Side-chain changes in a minibinder against a CBS domain-containing protein

The starting design was a helical minibinder of 76 residues, modelled against a CBS domain-containing protein from Thalassiosirophycidae. It sat with its third and fourth helices against an alanine-rich target helix, and its second helix touched the edge of the site. None of the binders described here was made or assayed, so every structure and every effect on binding is a prediction.

Target sequence: MLVSGFMIPYDKVLKCEASSTVDEVLNLMTDWKVSCLVIVLDNKPTGIITKTDMCWCYRNKVPLDSQVGDIMPWTAGIKKVGCNVDRDSAAKFFEKNKVHHAVVVDDHDAPVGLISAMDIATEVAKDARAWPWNRSETGRVVPIH

Starting design: GMSVKELEEIFKNFSKYMSKKELIEFLIKVVERILKEILSDEESKKQVKFFKKAAKYMTKEQLKELIKFLLWILDN

Computed backbone of the complex, before any changes:
Amino acid sequence: MLVSGFMIPYDKVLKCEASSTVDEVLNLMTDWKVSCLVIVLDNKPTGIITKTDMCWCYRNKVPLDSQVGDIMPWTAGIKKVGCNVDRDSAAKFFEKNKVHHAVVVDDHDAPVGLISAMDIATEVAKDARAWPWNRSETGRVVPIH
Amino acid sequence: GMSVKELEEIFKNFSKYMSKKELIEFLIKVVERILKEILSDEESKKQVKFFKKAAKYMTKEQLKELIKFLLWILDN
């Protein structure tokens, strides 16, 4: 399964401005029941801010009126994965880069979606349930296929 | 409950001795632990039921690899 087959389409991803405050981001996460937002500047994704980053802010006494664009150097920042990358390669990318979220980009580096490590885990379980005959002549399961 | 490090140690030391049923139970414990932090109780219960059903179609090796990845998520 390619990343494009299970990503959250970019137009459905919650976004915040780099000028948004920590308090505003916390409210968005709570109100929309999401664990991350994409930070945008000039309509471009410049970072990903997560629930873990909010916990870091709390532990480090970051004021609630701080702008998330000013705290991005303290967080994971933005990582990108191609939409034609397979699920297992995306899992390795997350482990190597020590991130739980990535913006999905097309061949022109344009944002087309968002994926998380938990989305990959869900897709692994979904593939096993849906395609018990999904082994090719090469002996590959969906992640290899 | 157990710490993340205790879960990792149990899995590292005992996964090769676990039956498929025990691996599924361990998988569900890890999934529940992750989802409580990111989903509502109602959403978590639905997703846990999905993993429980899907795990029945997985081999022991597939279960071990998924648990390893989920433990990585939980610890990182």

The target helix ran through Ala117, Met118, Ala121, Thr122, Ala125 and Arg129. Binder Phe50, Phe51, Ala54 and Tyr57, on the third helix, lay along it, while Leu66, Phe69, Leu70 and Ile73 met it from the fourth. Binder Phe69 and Trp72 also reached a neighboring target helix carrying Ala91, Phe94 and Glu95. Each trial altered the binder alone and was compared with the current lead, initially this design.

Trial 1 combined F51D and F69A. Binder Phe51 had rested on target Met118, Ala121, Thr122 and Ala125, and Phe69 on target Ala91, Glu95, Ala117, Ile120 and Ala121. The calculation strongly disfavored the pair, and gave no reliable placement for the binder. Small alanines on a target leave room that a large side chain can fill. Removing both rings probably emptied that space, with aspartate adding a charge that is costly to bury.

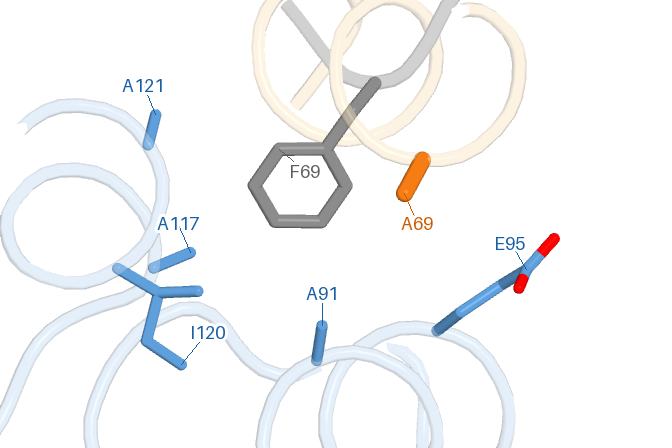
F69A beside target Ala91, Glu95, Ala117, Ile120 and Ala121, with the old side chain in gray, the new one in orange and target residues in blue. In every panel, a dashed line is a polar contact in that particular model; the description keeps to bonds found in a majority of the models.

Trial 2 made a single change, W72F, on the fourth helix, where the tryptophan had touched target Phe94, Glu95 and His100. It was favored by the calculation and became the current lead. Phenylalanine kept those partners and added target Lys98. The smaller ring may have settled more easily between the target helix and the adjoining loop while still offering an aromatic face.

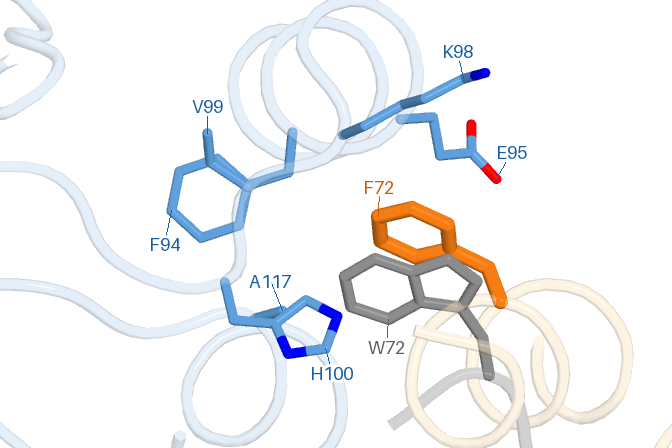
W72F with target Phe94, Glu95, Lys98, Val99, His100 and Ala117.

Trial 3 paired F51I with F69L, replacing the binder ring over target Met118 and Ala125 and the one between target Ala91 and Ile120. This variant was heavily disfavored. Its position on the target could not be predicted with confidence. Both replacements were hydrophobic, which suggested that at least one of these sites also needed the size or flat shape of phenylalanine.

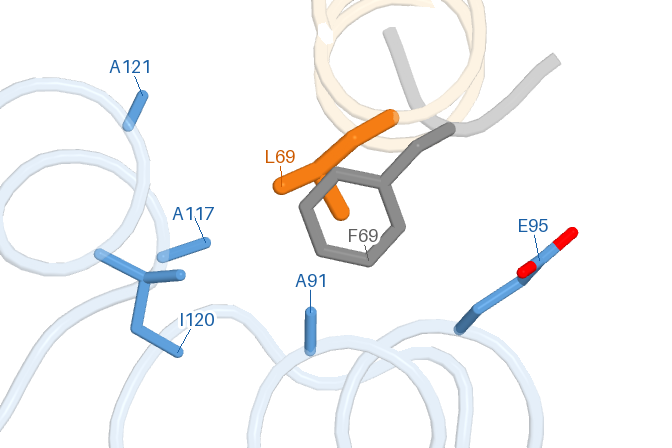
F69L with target Ala91, Glu95, Ala117, Ile120 and Ala121.

Trial 4 tested E37R on the second helix, where the binder's glutamate had no lasting contact with the target. The calculation was essentially indifferent, and the lead was retained. Arginine found no steady partner either, so the reversed charge presumably had little to act on.

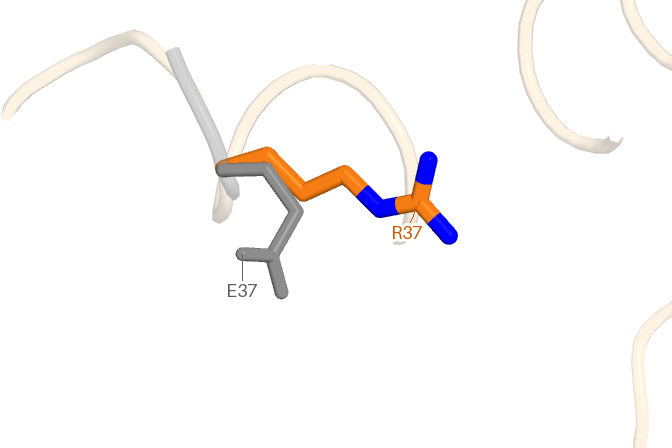
E37R on the binder, with no target residue near enough to be drawn.

In trial 5, Q47W and F51L both fell on the third helix. Binder Gln47 had formed a hydrogen bond to target Thr122 in the starting design, and Phe51 covered that threonine along with Met118, Ala121 and Ala125. The result was strongly disfavored, with no dependable model of the complex. Tryptophan may have crowded the site, or leucine may have covered too little of it.

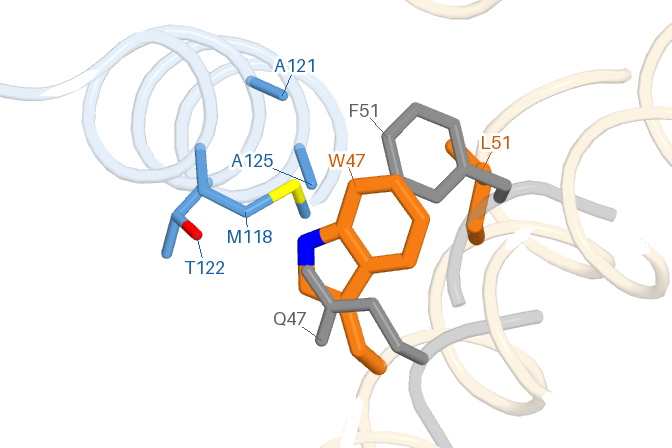
Q47W and F51L with target Met118, Ala121, Thr122 and Ala125.

Trial 6 brought together F51M and A54Q. Binder Ala54 sat a helical turn beyond Phe51, against target Ala125, which both touched, and Arg129. The calculation disfavored this variant by a wide margin and left its binding mode unresolved. Methionine is flexible and lacks a ring's broad face, while glutamine needs much more room than alanine. Either could have disturbed the close approach of the two helices.

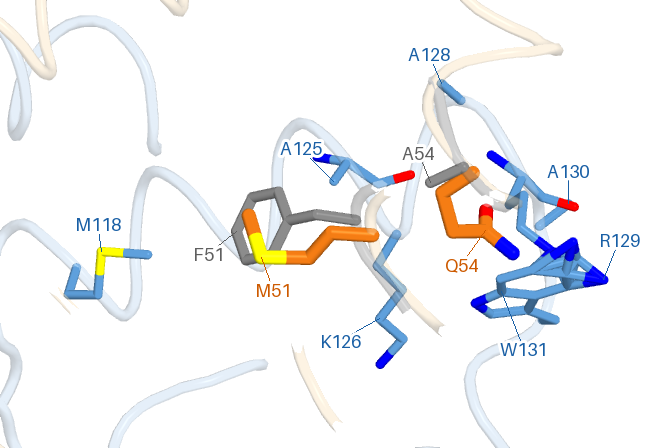
F51M and A54Q overlaid on the earlier design's pose, near target Met118, Ala125, Lys126, Ala128 and Arg129.

Trial 7 used F51M, A54V and N76K. The first two altered the same binder residues over target Ala125, and the third replaced the terminal asparagine, which lay against target His100. The combination was sharply disfavored, and no trustworthy arrangement emerged. Valine is smaller than glutamine, but its branching is awkward in a tight helical contact. The loss of Phe51, shared with the previous trial, could also have explained both results.

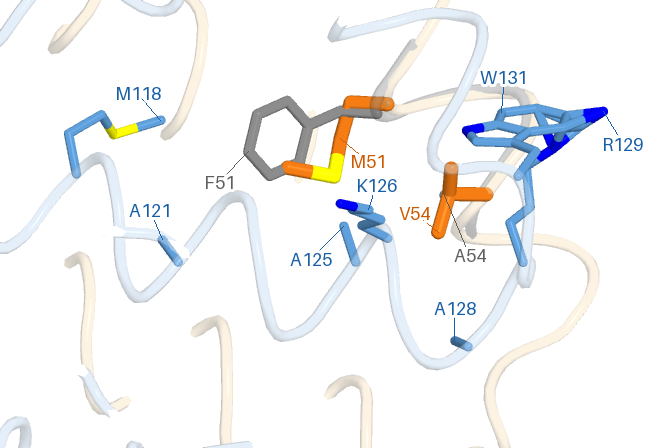
F51M and A54V overlaid on the earlier design's pose, near target Met118, Ala121, Ala125 and Arg129.

Trial 8 introduced A54W, F69D and I73N. Binder Ala54 had faced target Ala125 and Arg129, Phe69 had bridged the two target helices, and Ile73 had leaned on target Ala117 and Met118. These changes were strongly disfavored by the calculation, which could not settle the binder on the target. A very large residue had entered a close contact while two hydrophobic residues became polar, so several causes were plausible.

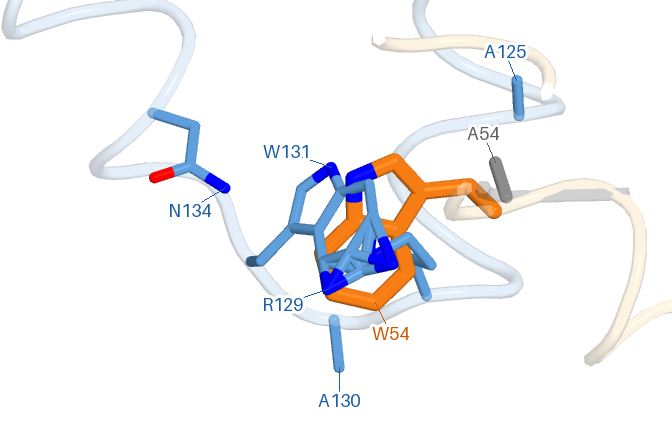
A54W overlaid on the earlier design's pose, near target Ala125, Arg129, Ala130, Trp131 and Asn134.

Trial 9 consisted of E25Q and Y57G. Binder Glu25, on the second helix, had no regular target partner, whereas Tyr57, at the end of the third, lay against target Ala128 and Arg129. The calculation favored the pair, and both changes were carried forward. Neither Gln25 nor Gly57 held a steady contact with the target, so the contacts did not explain the gain. The tyrosine's packing was evidently dispensable in this combination.

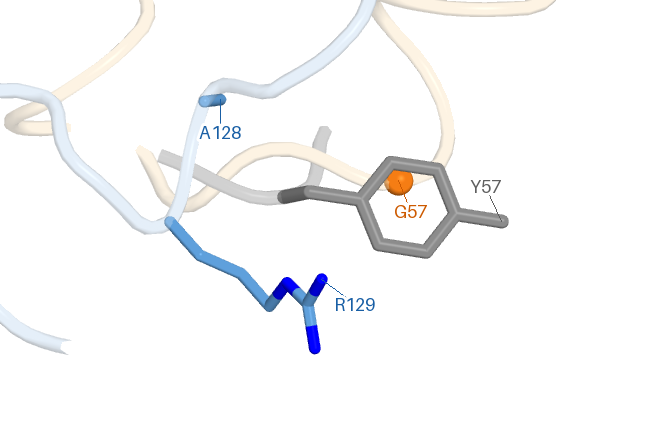
Y57G with target Ala128 and Arg129.

Trial 10 joined E61W with F69H on the fourth helix. Binder Glu61 had only grazed target Trp133, while Phe69 sat among target Ala91, Glu95, Ala117, Ile120 and Ala121. The variant was heavily disfavored, and its placement was uncertain. Histidine keeps a flat ring, but a smaller and more polar one, which probably suited this largely nonpolar patch poorly. A contribution from the new tryptophan could not be excluded.

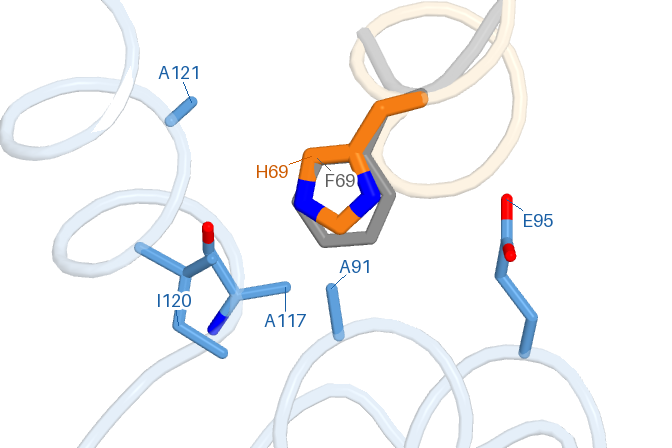
F69H overlaid on the earlier design's pose, with target Ala91, Glu95, Ala117, Ile120 and Ala121.

The changes in trial 11 were F50L and L70R. Binder Phe50 had covered target Thr122, Ala125 and Lys126, and Leu70 had touched target Met118. The calculation strongly disfavored them and produced no convincing complex. Arginine put a charge beside the hydrophobic center of the interface and may also have upset the binder's own packing. Leucine at position 50 offered less surface than the ring, and the two effects were not separated.

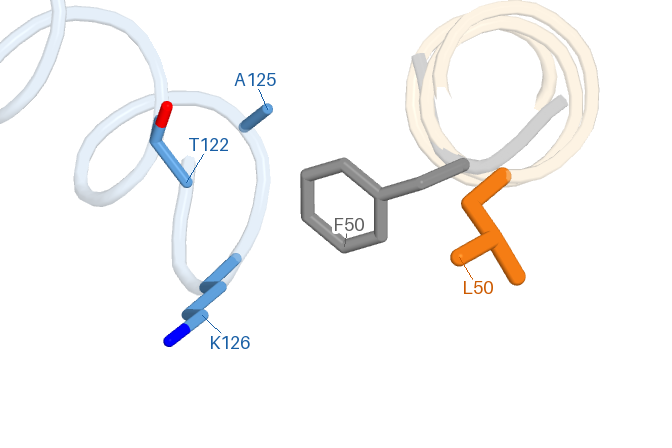
F50L overlaid on the earlier design's pose, with target Thr122, Ala125 and Lys126.

Trial 12 combined E37R, Q62F and L66F. In the current lead, binder Glu37 brushed target Lys51, Gln62 lay against target Ala128 and hydrogen-bonded to its backbone, and Leu66 touched target Ala121 and Val124. This set was favored by the calculation and became the lead. Phe62 gave up the hydrogen bond and rested on Val124, Phe66 kept the leucine's partners, and Arg37 had no steady contact. Elsewhere, binder Ile38 lost touch with target Ser35, as did Leu70 with Met118, and binder Lys53 came against the like-charged target Arg129. Since E37R alone had made little difference earlier, fuller coverage of Val124 by the two rings was the likelier source of the gain.

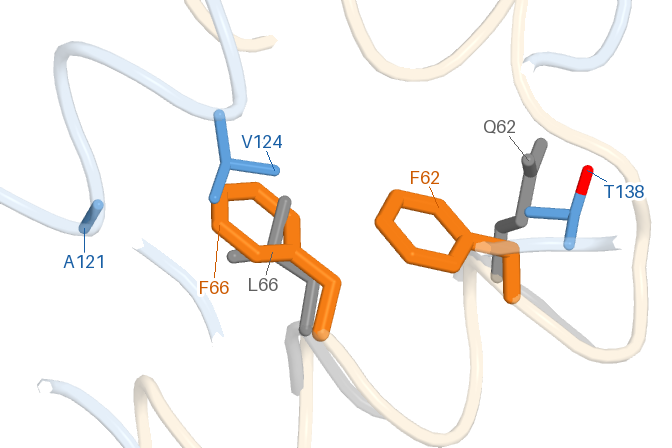
Q62F and L66F, with the earlier binder overlaid on the new pose, near target Ala121, Val124 and Thr138.

Trial 13 tried F66V with N76E. Binder Phe66 had been lying on target Ala121 and Val124, and Asn76 now hydrogen-bonded to target Thr52 and His100. The pair was strongly disfavored. Val66 only just reached Val124 and no longer met Ala121, while Glu76 stayed against Thr52 and His100 without either hydrogen bond. Binder Lys53 also lost its packing on target Arg129. Valine was probably too short for its site, and glutamate, unlike asparagine, has no side-chain donor to offer.

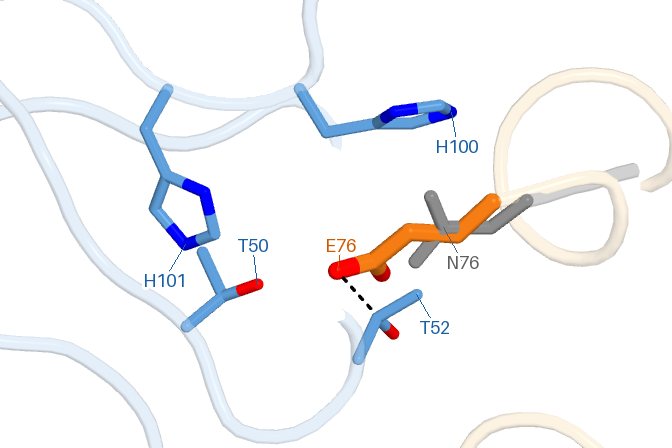
N76E with target Thr50, Thr52, His100 and His101.

Trial 14 changed two binder lysines, through K53E and K68R. Lys53 had sat against the positively charged target Arg129, and Lys68 had no persistent target contact. The calculation favored this variant, which took over as the lead. Glu53 made only glancing contact with target Arg129 and Asn134, and Arg68 formed a salt bridge with target Glu95. Relief of a repulsion and the addition of an attraction could each have helped, though neither was tested alone.

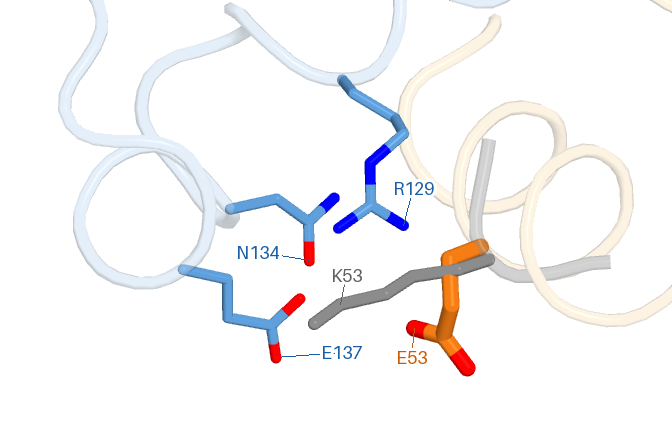
K53E with target Arg129, Asn134 and Glu137.

Trial 15 made F69V by itself, at the binder ring that spanned target Ala91, Glu95, Ala117, Ile120 and Ala121. It was disfavored by a large margin, and the binder no longer had a well-defined position. Here the loss could be assigned to position 69 alone. Valine is hydrophobic but short, and probably could not reach across both target helices. A need for a large nonpolar ring also fitted the earlier variants carrying alanine, leucine, aspartate or histidine there.

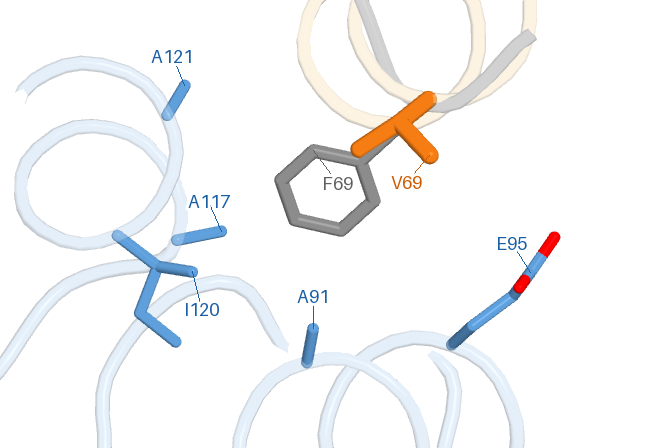
F69V with target Ala91, Glu95, Ala117, Ile120 and Ala121.

Trial 16 comprised L39A, S40G and F62Q. Binder Leu39 and Ser40, in the loop after the second helix, made no steady target contact, while Phe62 rested on target Val124. The calculation disfavored the set, though less severely than the previous change. The new loop residues stayed clear of the target, and binder Glu53 settled against target Arg129. Gln62 merely skimmed target Val142 and did not recover its former hydrogen bond. Uncovering Val124 was a likely cost, although a looser loop may have contributed.

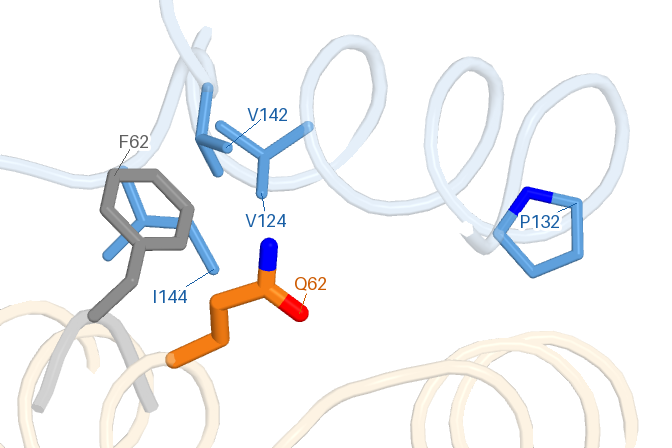
F62Q with target Val124, Pro132, Val142 and Ile144.

Trial 17 applied E53A, F66M and F69K. Binder Glu53 had lightly touched target Arg129 and Asn134, Phe66 had covered target Ala121 and Val124, and Phe69 had filled the space by target Ala91, Ala117 and Ile120. The variant was strongly disfavored by the calculation, with no credible bound arrangement. Although target Glu95 was nearby, lysine probably could not replace the ring on this mostly nonpolar surface. The other two changes may have added to the loss.

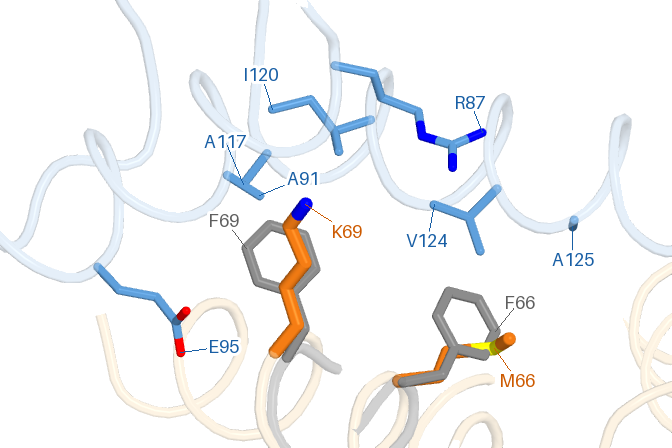
F69K and F66M overlaid on the earlier design's pose, with target Ala91, Glu95, Ala117, Ile120, Val124 and Ala125.

The best design overall was the lead from trial 14, carrying E25Q, E37R, K53E, Y57G, Q62F, L66F, K68R and W72F. The calculation favored it strongly over the starting design, and its interface was predicted with confidence.

Final design: GMSVKELEEIFKNFSKYMSKKELIQFLIKVVERILKRILSDEESKKQVKFFKEAAKGMTKEFLKEFIRFLLFILDN

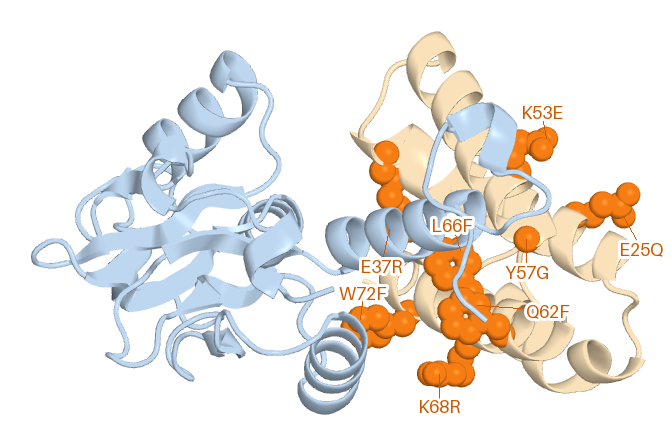
The whole final complex, with the target in pale blue, the binder in pale orange and the side chains that differ from the start as orange spheres.

The predictions favored a binder that covered the target's alanine-rich helix with large nonpolar rings. The clearest case was binder Phe69, between target Ala91, Ala117, Ile120 and Ala121. Phe51, over target Met118, Ala121, Thr122 and Ala125, also appeared important, although it was never replaced alone. Phenylalanines at binder positions 62 and 66 covered target Val124, and phenylalanine was preferred to tryptophan at position 72, beside target Phe94 and His100. Binder Phe50, a small Ala54 and a hydrophobic Ile73 completed the main surface.

At the rim, the favored design had binder Arg68 paired with target Glu95, Glu53 in place of a positive charge near target Arg129, and Asn76 hydrogen-bonded to target Thr52. Most of this evidence came from combined changes. With that limit, the predictions argued against smaller or polar residues at positions 51 and 69, bulk at 54, a short side chain at 66, and charge or polarity at 70 and 73.